# A helical minibinder against the ribosome maturation factor RimM

A tryptophan marked the site on RimM, a ribosome maturation factor from Betaproteobacteria. It lay in a hydrophobic patch with leucine and proline neighbours, bordered by acidic loops. The 74-residue minibinder faced this patch mainly with its second helix.

Target sequence: MSAENNSTTQLVPMGKVGRPYGLTGAVHLYPYSQDAQTLLKSKTLLIGAVTFDVTRSRRHGDSIVAQLVGVDSPEAAAKLTNKEVLVDRALFAALPDGEYYWLDLIGLTCTNGDRVFGEISEIFESGAHPILRVKQASGVDELIPFVDAIVRSVSLAERRVDVDWEGLE

Starting binder sequence: EEEEEERRRRRRRALLEALFSLLNKNAKKFSREERKEFAKKRVKLIRILESGDPKEFKELYKELAEFYKKLKKR

A model of the two together, with the target as the first chain:
Amino acid sequence: MSAENNSTTQLVPMGKVGRPYGLTGAVHLYPYSQDAQTLLKSKTLLIGAVTFDVTRSRRHGDSIVAQLVGVDSPEAAAKLTNKEVLVDRALFAALPDGEYYWLDLIGLTCTNGDRVFGEISEIFESGAHPILRVKQASGVDELIPFVDAIVRSVSLAERRVDVDWEGLE
Amino acid sequence: EEEEEERRRRRRRALLEALFSLLNKNAKKFSREERKEFAKKRVKLIRILESGDPKEFKELYKELAEFYKKLKKR
């Protein structure tokens, strides 16, 4: 077992620090994308190469207001403004079976049995469900709905998503 | 001229999105095969938005309307 292979932490950018909030050193955090709830629940943040423990956080309008250990004045908070907020992937909450973080699906190979579409390059919302954008050797991306009627299996271990999809053609 | 065509395109898209929304409200009535077919319609819309062909908007509208009529007869 190679425990030392994990010394390289997978840090996920989750947003940016805004202006200070209040007089106690709290900061606004502005999440990227749909990962706001993950950022809200995070108890440890990396900002400007420094790790900060979060004593409390809550939604505040379009932002999250977070109090950080060791950041106890508006002047200290202001030093963090505009820096990117990263979270260690290992600290993400576990998801129930059948649920996946989109970042874990990027790069997986999408197949229909023996047919290989290619690698997932992007996931985006469209109406009631996500769509996988899969890069193909042809140069024309395949768009595959990420729904239970189409997705047969997801294997993070095999780095593969198997789908019941023939395309629109 | 181009402003009017862009206005027509936005209107067509809005009508399609409204019909998609109506169908989504009935999603619990879909069989597995119907959910797969409906998911194909969303991918068609994405492709049409990339191509911009107004004829394809009209064709997709007809497909969605037929899909809705089929579900209503239950």

Structures and outcomes alike were computed rather than measured, with each substitution's effect inferred from how a model rated the predicted interface. Below, residues numbered above 100 belong to the target and all others to the binder.

## The binding face of the second helix

The first variant carried R42->K, replacing an arginine that rested against target residues S126 and H129. Predicted affinity fell relative to the starting design. The lysine stayed against S126 and hydrogen-bonded to its backbone, but lost H129. Since the charge was unchanged, arginine's longer reach or flat guanidinium group probably mattered.

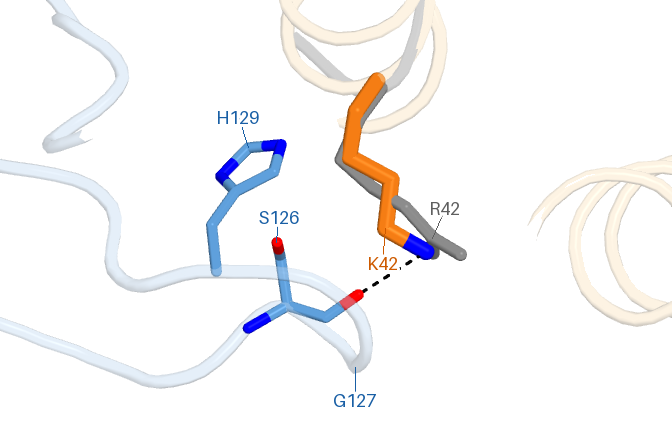
R42->K beside target S126 and H129, with the old side chain in gray, the new one in orange and target residues in blue. These views use one predicted model apiece and draw its polar contacts as dashes; some don't hold up in repeat predictions, and the text doesn't count them.

V43 sat in the middle of the binding face, among the target's L143, P145, W165 and L168. With V43->L, predicted affinity fell sharply. The model could not place this binder with confidence, so there were no reliable new contacts to examine. Leucine is just as nonpolar but longer and branched farther out, and it may not have fitted a space that suited valine.

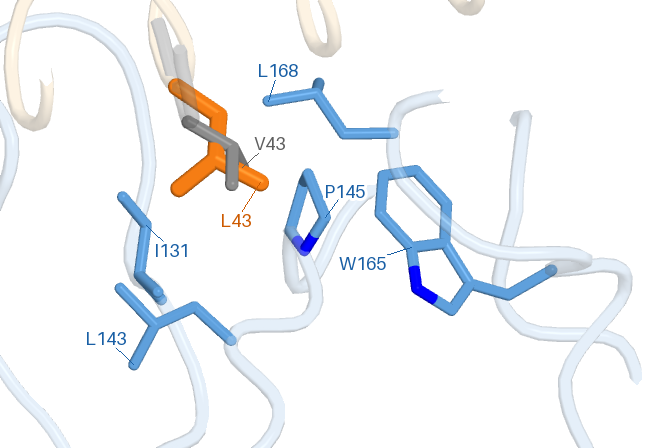
V43->L among target L143, P145, W165 and L168.

One turn along, R47->Q replaced an arginine that lay against L143 and hydrogen-bonded to the backbone of D141. A large fall in predicted affinity followed, and the binder's placement was again uncertain. Glutamine can donate hydrogen bonds, but it is shorter and neutral, and plausibly made a poor partner for this acidic stretch of the target.

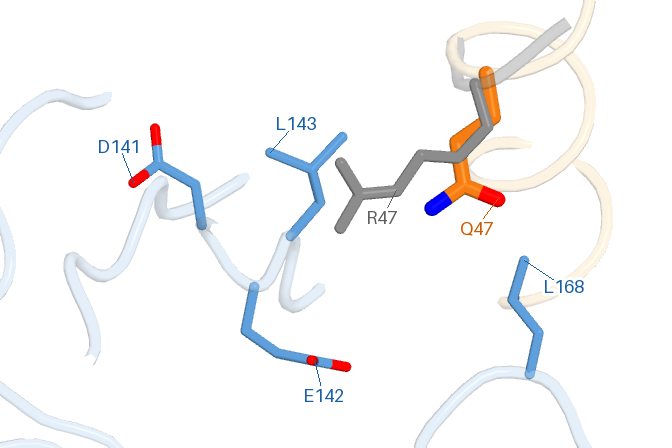
R47->Q next to target D141, E142 and L143.

Toward the other end of the helix, K36 touched I150 and formed a salt bridge with D164. The substitution K36->I lowered predicted affinity. Isoleucine contacted A149 instead, while elsewhere N24 settled against A128 and R42 gained a hydrogen bond to the S126 backbone. These additions apparently did not make up for losing the lysine's charge pairing and its contact with I150.

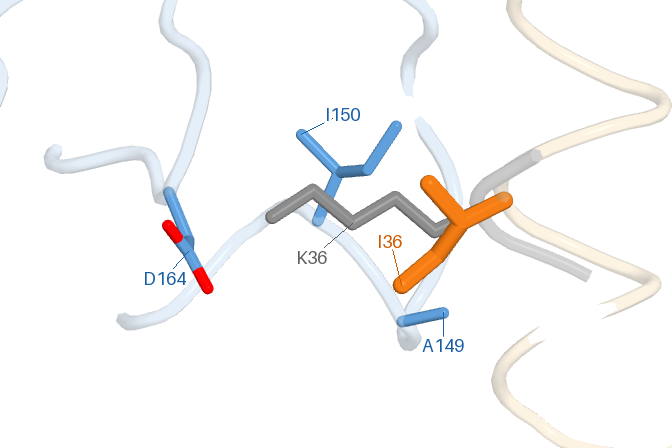
K36->I near target A149, I150 and D164.

A39->K put a long, charged side chain where a methyl group had met the target's P145. Predicted affinity fell steeply, and no dependable arrangement of the complex emerged. Alanine likely let the helix lie close to the proline, leaving little room for a lysine and little water for its charge.

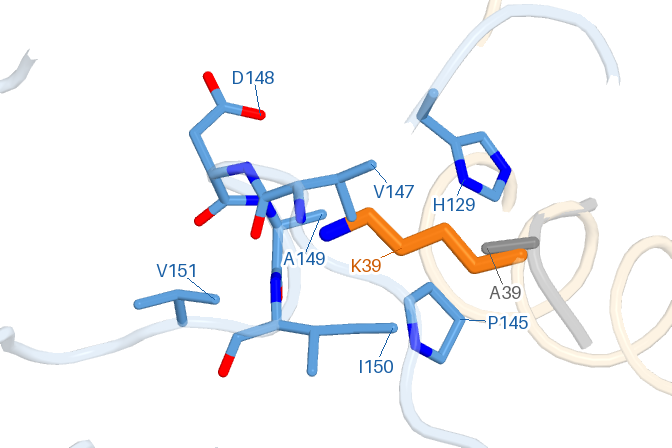
A39->K, with the variant overlaid on the earlier design's pose, near target H129, P145 and I150.

E50->Q removed the charge from a glutamate that only grazed the target's R133. Predicted affinity fell, so the starting sequence remained the best design so far. The glutamine kept no consistent contact with the target, although R42 gained a hydrogen bond to the S126 backbone. Opposite charges attract without close packing, which may explain why so light a contact was useful.

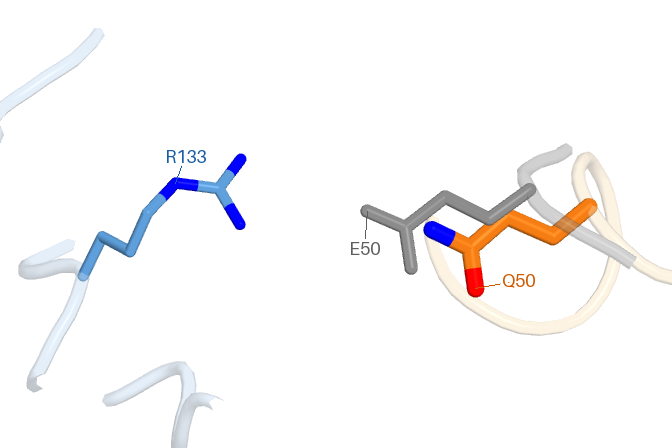
E50->Q beside target R133.

## The loop around A128 and the strands near it

On the binder's first helix, N24->D altered an asparagine that had only fleeting contact with A128. Predicted affinity rose, and this variant became the best design so far, with D24 carried into all later variants. The aspartate itself merely brushed A128 and H129. Farther away, K36 added a hydrogen bond to the D164 backbone and a salt bridge with E166, while the binder's E33 came close to the like-charged D164. The local contacts did not explain the gain, though a small shift in how the binder sat may have contributed.

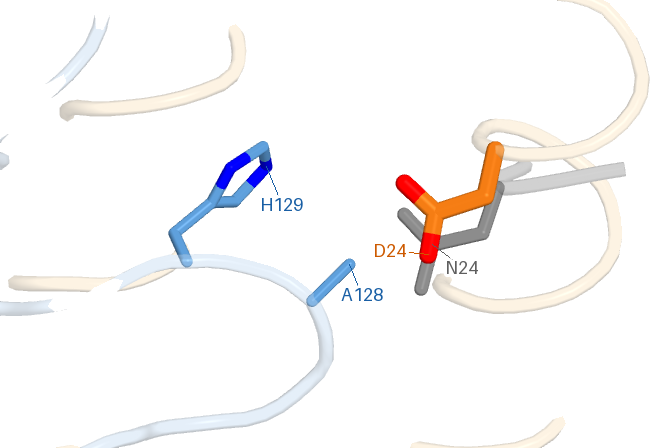
N24->D beside target A128 and H129.

In this new background, R42 lay against S126 and hydrogen-bonded to it. R42->Y brought a large fall in predicted affinity. The tyrosine hydrogen-bonded to both the side chain and backbone of S126 and touched I131, and the binder's F20 and D24 gained contacts with H129. However, K36 lost its bond to the D164 backbone and I46 came away from L143. The rigid ring may have won local contacts at the cost of the fit along the rest of the helix.

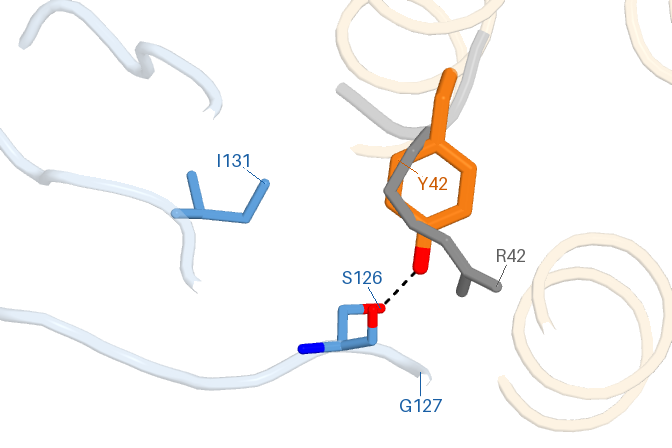
R42->Y near target S126, G127 and I131.

R47->E reversed the charge of the arginine that reached the D141 backbone and L143, and that also lay near the target's positive R133. Predicted affinity fell far below that of the best design so far. Glutamate only skimmed L168, and K36 lost its packing and backbone hydrogen bond with D164. Any relief from repulsion by R133 seemed outweighed by the loss of a hydrogen-bond donor and the arrival of an acid near D141 and E142.

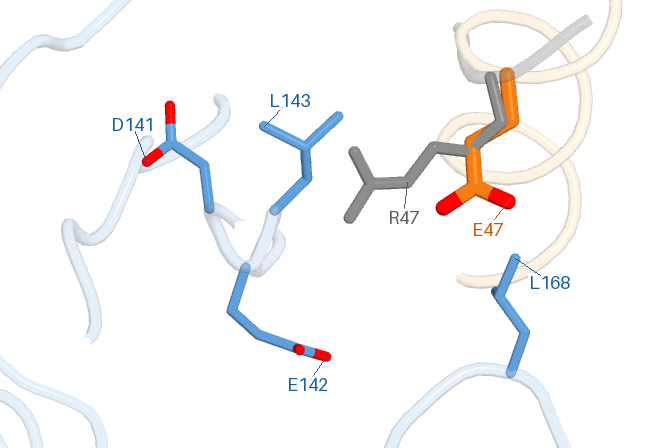
R47->E with target D141, E142, L143 and L168.

D24->E lengthened the acidic side chain that lightly touched A128 and H129. Predicted affinity was essentially unchanged, and D24 was kept. The glutamate made fuller contact with A128 and a modelled hydrogen bond to its backbone, with no evident benefit. This suggested that charge counted for more than exact reach at position 24.

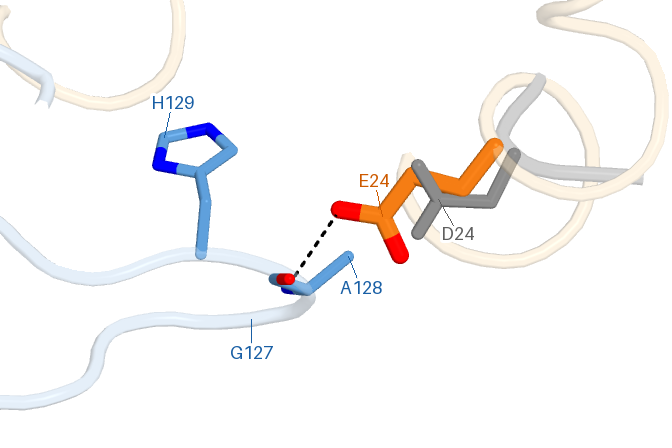
D24->E alongside target G127, A128 and H129.

## W165 and its surroundings

K36->R exchanged one base for another where the lysine touched I150, bonded to the D164 backbone and formed salt bridges with both D164 and E166. Predicted affinity fell sharply. Arginine preserved the interactions with D164 but lost E166 and touched A149 in place of I150, while E33 moved away from D164. Lysine's compact ammonium group probably fitted between the acids better than a broad guanidinium did.

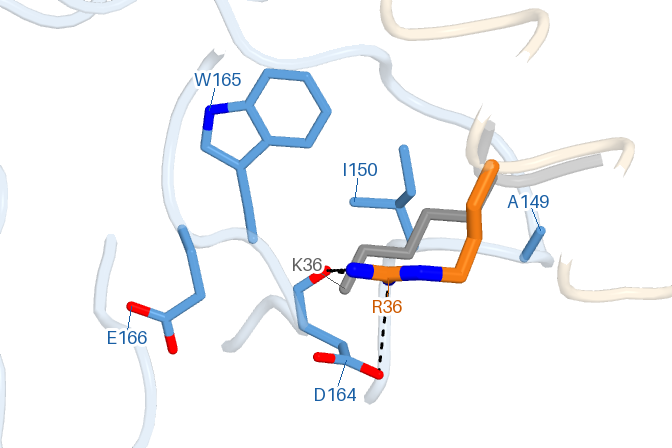
K36->R among target A149, I150, D164 and E166.

K40 lay against the target's W165, and the substitution K40->H put a ring in its place. The result was a steep fall in predicted affinity. Histidine still touched W165, and A39 and R47 gained contacts with I150 and L168 respectively, but K36 lost its E166 salt bridge and its bond to the D164 backbone. A flexible, positive lysine may have suited a tryptophan flanked by acids better than a short, mostly neutral ring.

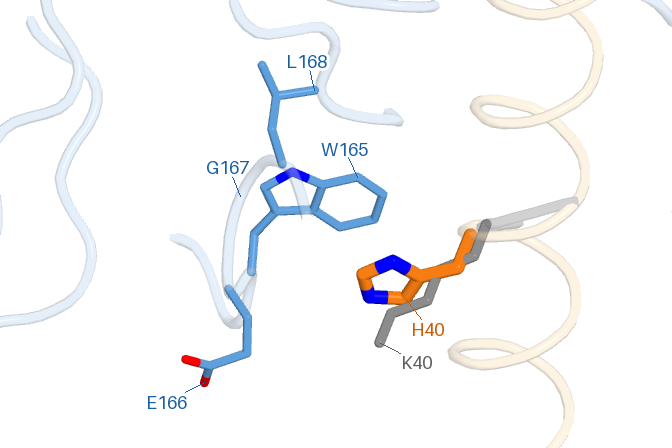
K40->H beside target W165, E166 and L168.

V43->M introduced a longer, flexible side chain at the valine surrounded by L143, P145, W165 and L168. Predicted affinity fell by a wide margin. Methionine kept all those neighbours and added I131, yet R35 lost its salt bridge with D148 and K36 its bond to the D164 backbone. Together with the leucine result, this suggested that extra bulk at the centre disturbed the seating of the helix.

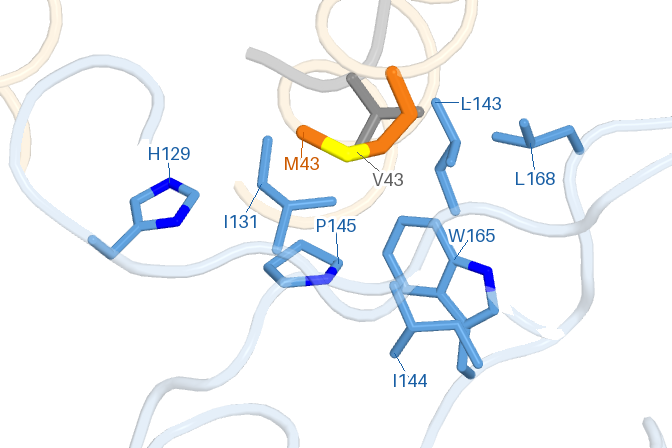
V43->M among target I131, L143, P145, W165 and L168.

R47->M offered a long nonpolar chain in place of the arginine that contacted L143 and the D141 backbone. Predicted affinity fell heavily. Methionine lay against L168 instead, and a salt bridge between the binder's E50 and the target's R133 was lost. With glutamine, glutamate and methionine all faring badly, the position appeared to need arginine's combination of length, positive charge and hydrogen-bond donors.

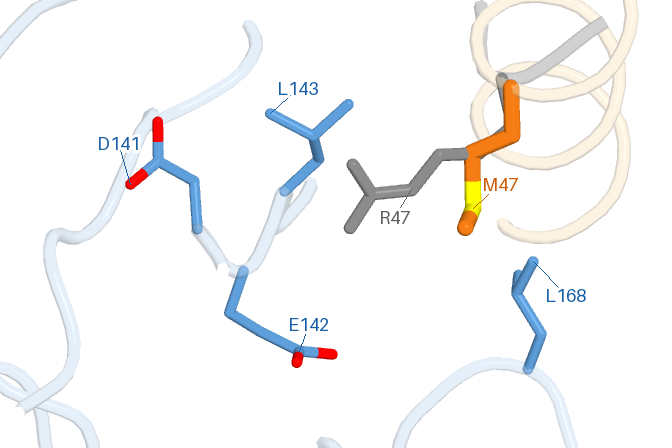
R47->M near target D141, L143 and L168.

## The edges at S126 and D148

R42->E placed an acid where the arginine had touched and hydrogen-bonded to S126. The fall in predicted affinity was large. Glutamate left S126 to lie against H129 and hydrogen-bond with it. Meanwhile K36 lost its links to E166 and the D164 backbone, and I46 lost L143. As with tyrosine, a new local bond came with losses elsewhere, so R42 may have helped to position the whole helix.

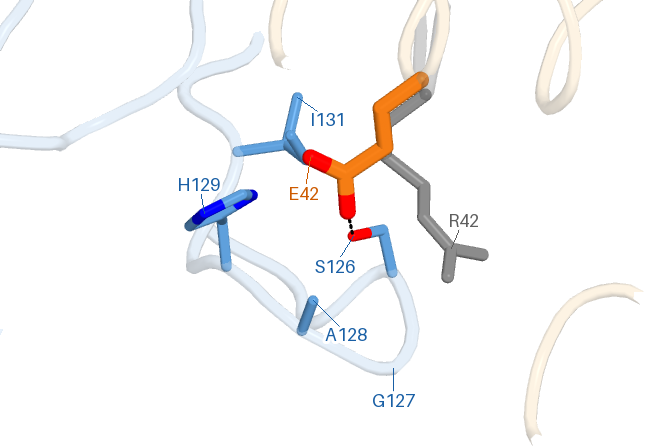
R42->E with target S126, A128, H129 and I131.

Near the start of the second helix, R32 rested on the target's A149. Under R32->P, predicted affinity fell sharply. Proline made only marginal contact with A149, and the salt bridge from R35 to D148 disappeared. The lost packing may have been responsible, or proline, with its constrained backbone and missing amide hydrogen, may have reshaped the start of the helix.

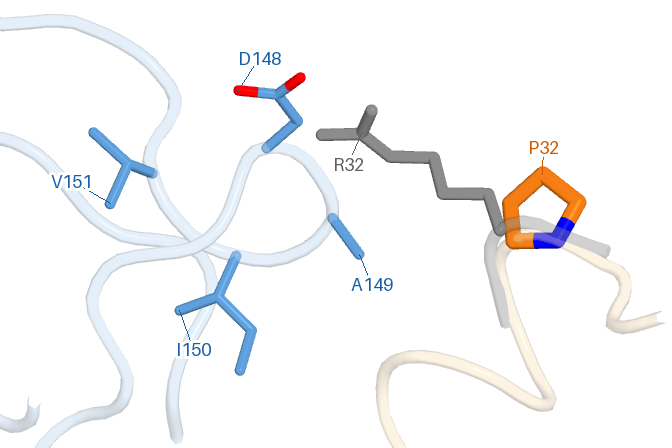
R32->P near target D148, A149 and I150.

R35->S substituted a small polar residue for the arginine that formed the salt bridge with D148. Predicted affinity rose, and the substitution was kept. Serine only brushed A149, and E33 no longer sat close to D164. Easing that repulsion could have helped, but the same separation occurred in several poorer variants, so the contacts did not settle the cause. The salt bridge with D148 was evidently dispensable in the model.

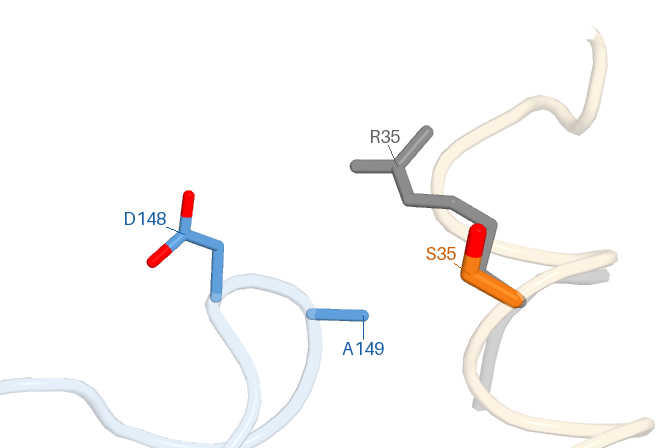
R35->S beside target D148 and A149.

## The interface as a whole

The best design overall combined N24->D and R35->S. Its predicted affinity was far above that of the starting design, and its interface was modelled with confidence.

Final binder sequence: EEEEEERRRRRRRALLEALFSLLDKNAKKFSREESKEFAKKRVKLIRILESGDPKEFKELYKELAEFYKKLKKR

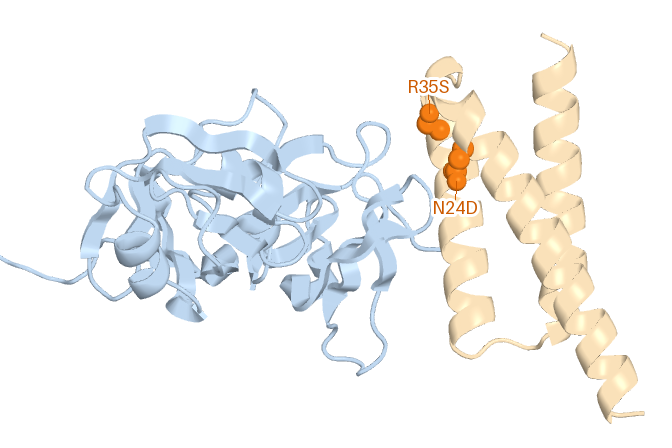
The final complex, with the target in pale blue, the binder in pale orange and the substituted side chains D24 and S35 as orange spheres.

The predictions favored a helix with compact nonpolar residues at its centre: alanine at binder position 39 against P145, and valine at 43 among L143, P145, W165 and L168. I46 extended this surface toward F124 and I131, while F38 met H129 and K44 met L168, although none of those binder positions was varied.

Around the centre, the predictions favored particular basic side chains. These were lysine at 36 for D164 and E166, lysine at 40 against W165, arginine at 42 for S126 and H129, and arginine at 47 for L143 and the D141 backbone. At the margins they favored glutamate at 50 opposite R133, either acid at 24 near A128, serine over arginine at 35, and arginine over proline at 32 beside A149.

The changes to avoid, by these predictions, were added bulk at 39 or 43 and removal of the charge at 36, 40, 42, 47 or 50. Even exchanging lysine and arginine at 36 or 42 was costly, and extra local contacts did not pay when they came with a looser hold of K36 on the target's acidic loop.